The target is a flagellar export chaperone from Pseudomonadota.

Target sequence: MNSAQTLMTYDAILAITGKMLAAAQNNKWDQLILLEQECRKLTDLLIKHDPEPILDKELLQKKVKIINQILADDAQIKAITEPWMIKLQDMLNANGHTRNLQHAYQPINNM

Starting nanobody (the binder), numbered sequentially along the chain: DVQLVESGGGLVQPGGSLRLSCAASESISGPDTMAWYRQGPGEQRELVAVILDDGYATYADSVKGRFTISRDNAKNMVYLLMSNLRPEDTAVYYCNRLWGEPWGQGTQVTVSS

Nothing here is measured in a lab: the structures are computed, and every outcome is a model's prediction.

What does the binder edit T33R, in CDR1, do to the starting design?

Result: It is predicted to diminish binding sharply. T33 hydrogen-bonds to target E38, including through the backbone, while the arginine design has no reliable pose. Arginine's charge suits a glutamate, so its length may be the obstacle.

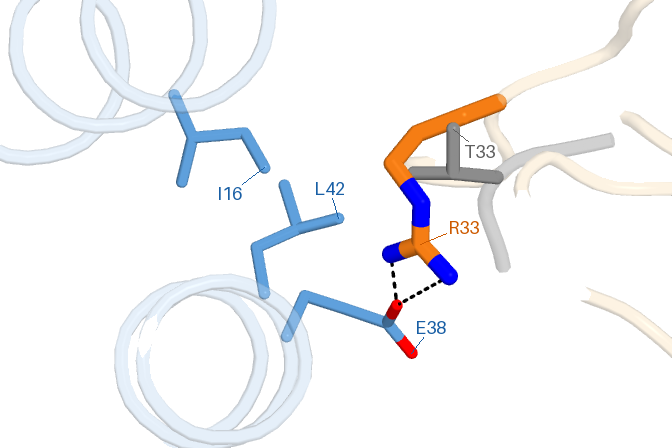
T33R near target I16, E38 and L42; in all close-ups, old side chains are gray, new ones orange and target residues blue. In every panel, a dashed line is a polar contact in that particular model; the text goes by what most predictions agree on, which may be fewer bonds.

How does T33Y, at the same position, compare?

Result: This design also ranks far worse and cannot be placed with confidence. Tyrosine keeps a hydroxyl but carries it on a large ring, which suggests that reaching target E38 from here takes a small side chain.

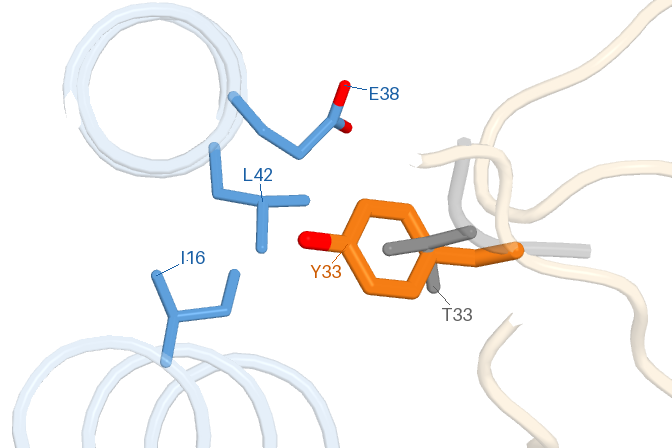
T33Y with target I16, E38 and L42.

What happens with Y56K in CDR2?

Result: Predicted affinity is about unchanged, so the starting design remains the running best. The tyrosine rests against target A15, which lysine only grazes. Binder D53 gains a salt bridge to target K19, perhaps offsetting the lost packing.

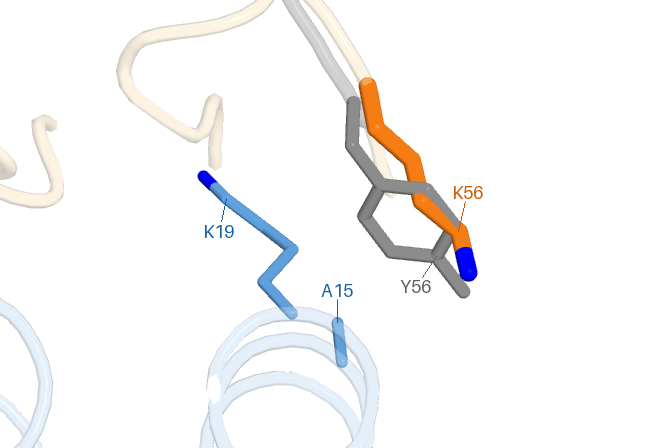
Y56K with target A15 and K19.

What is the effect of L98D in CDR3?

Result: Predicted affinity is much lower. Leucine packs against target L42, whereas aspartate leaves the pose uncertain. A short, charged side chain is probably a poor partner for that nonpolar surface.

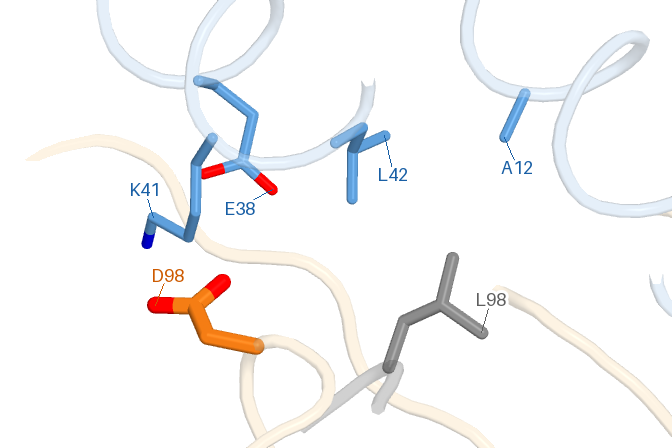
L98D overlaid on the earlier pose, with target A12, E38, K41 and L42.

How do T58Y in CDR2 and W99F in CDR3 fare together?

Result: The pair is predicted to bind far worse, and no dependable pose emerges. T58 only brushes target M8 and D11, but W99 packs against target M1, Q5 and L45 and hydrogen-bonds to T9. Phenylalanine is smaller and lacks tryptophan's ring NH, which could matter, though added bulk at 58 may also be responsible.

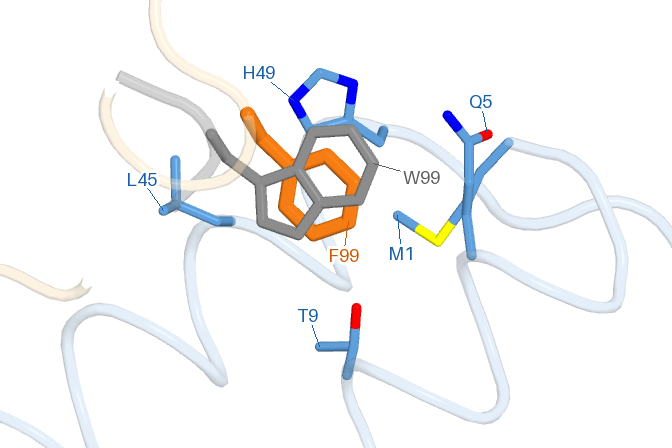
W99F with target M1, Q5, T9, L45 and H49.

What about P31V in CDR1 with D54E in CDR2?

Result: Together they are predicted to boost binding, and this becomes the running best. Proline scarcely reaches target L34 and E38, while valine packs against Q37, E38 and K41, presumably along their carbon stretches. E54 still lies against target K19 but loses the salt bridge.

Elsewhere, binder T33 takes over packing against target L42 from binder L98, and the backbone hydrogen bond to target E38 passes from T33 to binder D53. Binder D32 no longer sits near the like charge of E38. This design alone cannot separate the two edits.

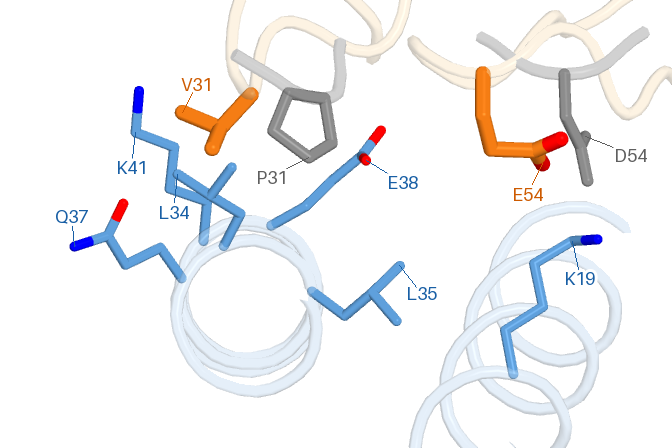
P31V and D54E with target K19, L34, L35, Q37, E38 and K41.

What does V31D do to this running best?

Result: It ranks far worse, without a trustworthy pose. Valine's packing against target Q37, E38 and K41 is lost, and the aspartate's negative charge may be repelled by E38 despite the nearby lysine.

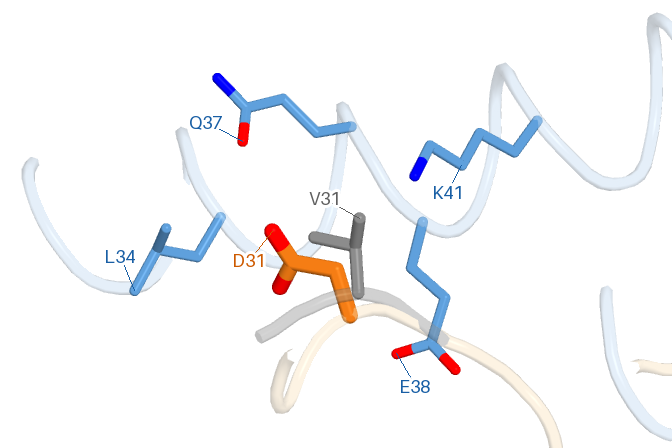
V31D overlaid on the earlier pose, with target L34, Q37, E38 and K41.

What follows from L98A in CDR3?

Result: Predicted affinity is far lower, and the pose is unresolved. L98 now makes only glancing contact with target T9, L42 and L45, so its contacts hardly explain the loss. Leucine may help support the binding loops.

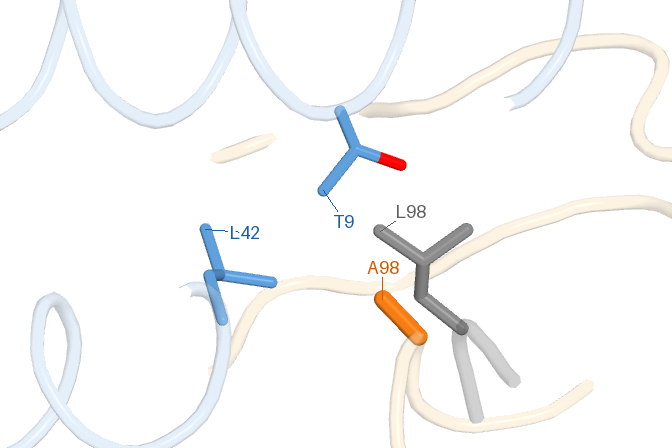
L98A with target T9 and L42.

How does Y59E in CDR2 rank?

Result: It ranks about level and is not carried forward. Both side chains merely skim target M8, suggesting a tolerant position. Binder E54 and Y56 gain packing against target L35 and A12 respectively, while binder T33 loses its hydrogen bond to target E38.

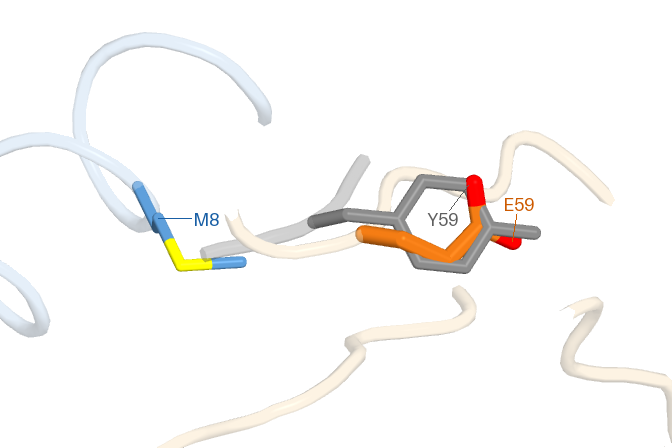
Y59E with target M8.

What happens when T33K in CDR1 joins D53L in CDR2?

Result: This design is predicted to bind far worse. T33's hydrogen bond to target E38 and packing against L42 disappear, as does D53's backbone bond to E38. The binder adopts another pose, with K33 grazing target M85, L101 and Q102 and L53 making no lasting contact. This fits the trouble with large residues at 33, although D53L may contribute.

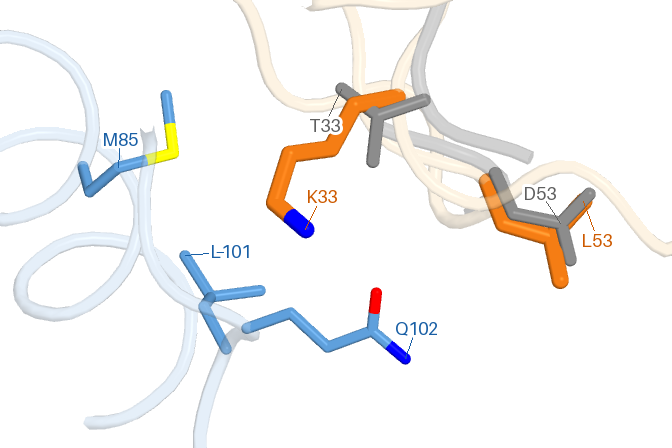
T33K and D53L, with the old binder overlaid, near target M85, L101 and Q102.

What is the outcome of L52I in CDR2?

Result: Predicted affinity holds roughly steady, and leucine stays. Leucine packs against target I16 and E38, and isoleucine against A12, I16 and K19, so either seems to fill this partly nonpolar spot. Among other shifts, binder V31 and T33 lose some packing, while T33 regains its backbone bond to target E38.

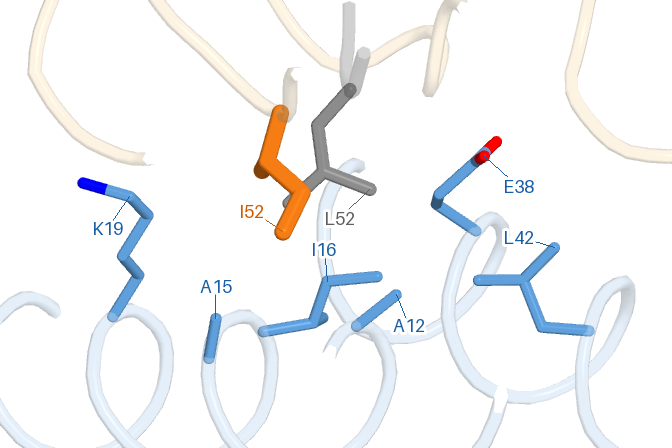
L52I with target A12, A15, I16, K19, E38 and L42.

How does V31I in CDR1 fare?

Result: The design ranks worse. Isoleucine packs against the same target residues as valine, Q37, E38 and K41, so the contacts do not explain the difference. The extra carbon may fit less comfortably.

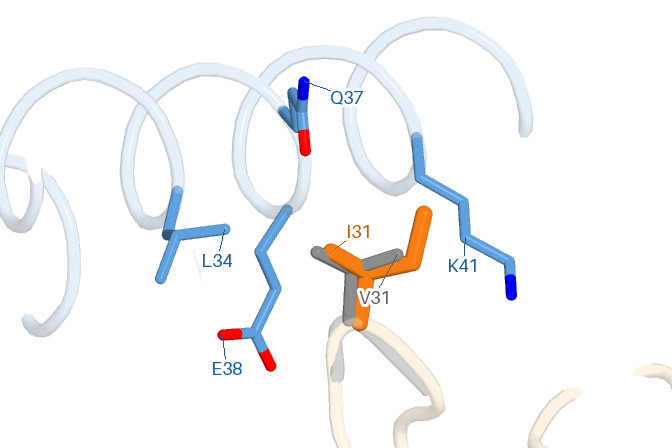
V31I with target L34, Q37, E38 and K41.

What do Y56F in CDR2 and L98I in CDR3 do together?

Result: They are predicted to diminish binding greatly, and the model finds no convincing pose. Y56 packs against target A15, and L98 lightly touches target T9, L42 and L45. Since 56 accepted lysine earlier while 98 has been sensitive, isoleucine's different branching is the likelier cause, but neither edit is isolated.

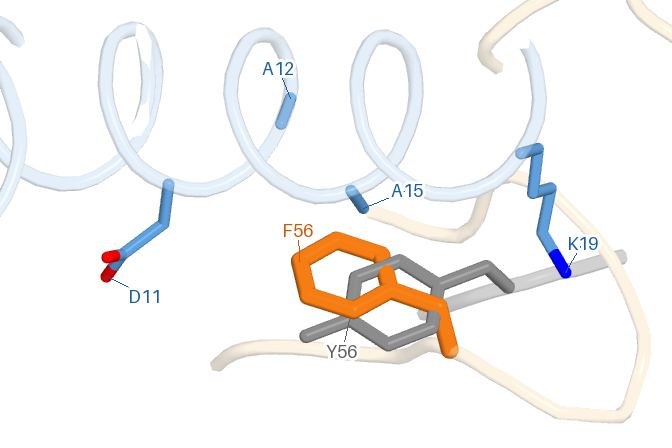
Y56F with target D11, A12, A15 and K19.

What about L98N in CDR3?

Result: Predicted affinity is again much lower, with no settled pose. Asparagine is close to leucine in size but polar, and probably suits the neighborhood of target L42 and L45 poorly. Position 98 seems to need both leucine's shape and its nonpolar character.

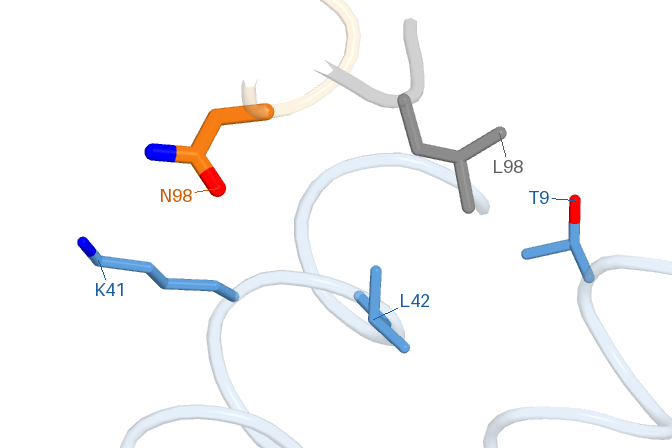
L98N overlaid on the earlier pose, with target T9, K41 and L42.

How do L52A and D53E, neighbors in CDR2, rank?

Result: They rank far worse, and the binder's placement is uncertain. Alanine removes most of the side chain that packs against target I16 and E38. Glutamate lengthens an acidic residue whose backbone bonds to E38, itself acidic. Either change could be costly.

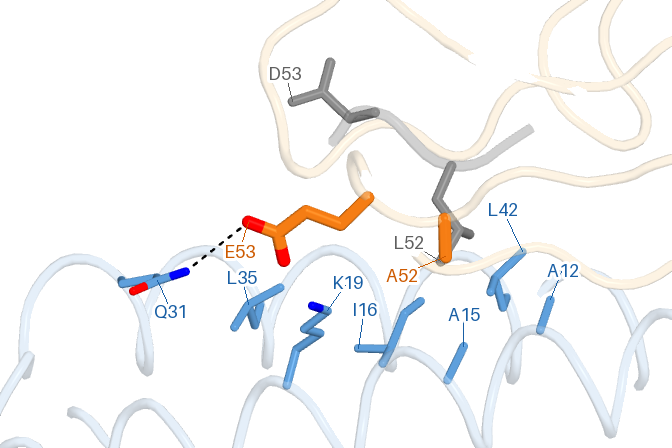
L52A and D53E with target A12, A15, I16, K19, Q31, L35 and L42.

What does D53N in CDR2 do?

Result: It is predicted to bind better and becomes the running best, on top of P31V and D54E. The backbone hydrogen bond to target E38 persists, so no new contact accounts for the gain. Asparagine keeps aspartate's size without its charge, which plausibly eases repulsion from E38.

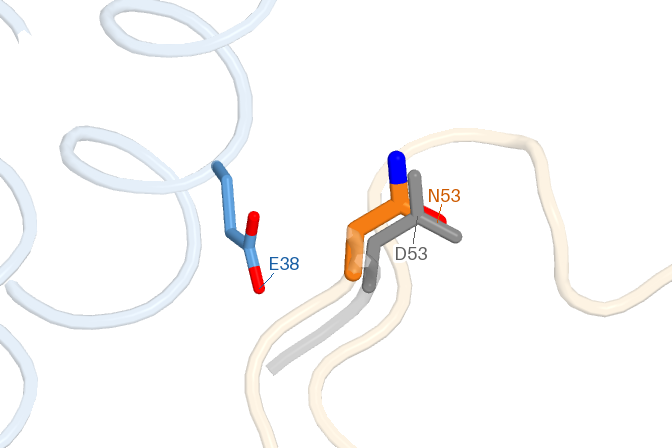
D53N with target E38.

What happens with L52N in CDR2?

Result: The edit is predicted to diminish binding severely, leaving no credible pose. Leucine packs against target I16 and E38, and a polar amide is likely a poor substitute beside I16. The earlier tolerance of isoleucine supports this reading.

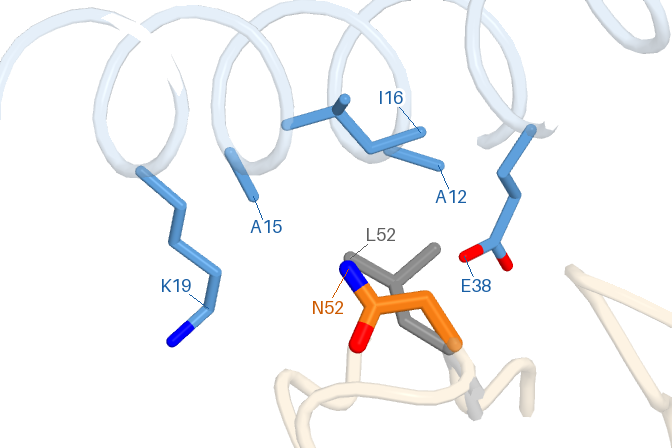
L52N overlaid on the earlier pose, with target A12, A15, I16, K19 and E38.

How does G30P in CDR1 fare alongside L52V in CDR2?

Result: Predicted affinity is lower. Neither residue at 30 makes lasting contact with the target. V52 packs against target A12, A15 and K19 instead of I16 and E38. Among other shifts, binder V31 trades target Q37 and E38 for L35, and binder Y37 loses its packing against target Q5. Valine may be too short, or proline may reshape the loop.

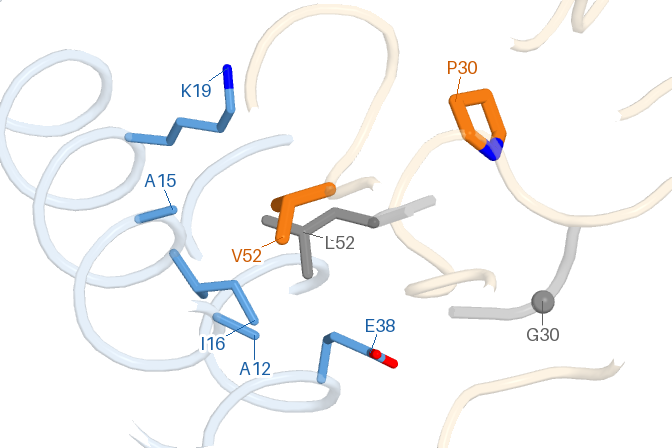
L52V and G30P with target A12, A15, I16, K19 and E38.

What is the effect of E54D in CDR2?

Result: This return to the starting residue ranks better and becomes the running best. E54 hydrogen-bonds to target Q31, whereas D54 packs against target K19 and restores the salt bridge, apparently placing its charge better. This suggests that P31V drove the earlier paired gain.

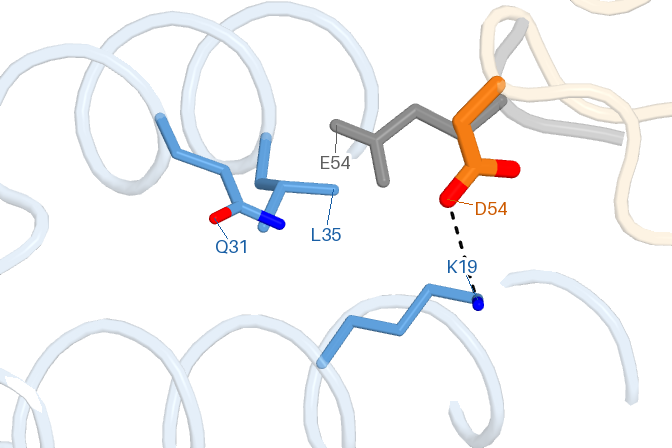
E54D with target K19, Q31 and L35.

The overall best design differs from the start by P31V and D53N. It ranks far better than the start and has a confidently predicted interface.

Its sequence: DVQLVESGGGLVQPGGSLRLSCAASESISGVDTMAWYRQGPGEQRELVAVILNDGYATYADSVKGRFTISRDNAKNMVYLLMSNLRPEDTAVYYCNRLWGEPWGQGTQVTVSS

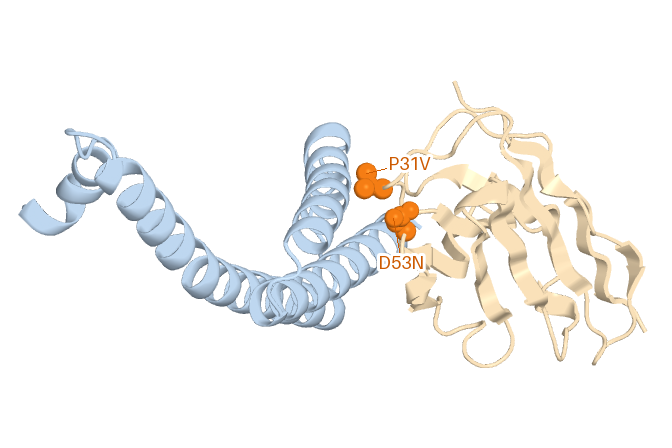
The final complex, target pale blue and binder pale orange, with side chains that differ from the start as orange spheres.

Around target E38, the predictions favor compact binder residues: valine at 31 for packing, threonine at 33 for a hydrogen bond and contact with target L42, and neutral asparagine at 53. Binder aspartates at 32 and 54 pair with target K41 and K19, though only 54 is varied.

They also favor leucine or isoleucine at binder 52, against target I16, and leucine at 98, beside target T9. Binder W99 covers target Q5, L45, H49 and P51 and hydrogen-bonds to T9, but is never edited alone. The unedited framework residues Y37 and L47 meet target Q5, with L47 also reaching M8. Binder positions 56 and 59 appear more forgiving.

The predictions argue against bulk at binder 33, aspartate or isoleucine at 31, a polar residue at 52, and small or polar replacements for L98.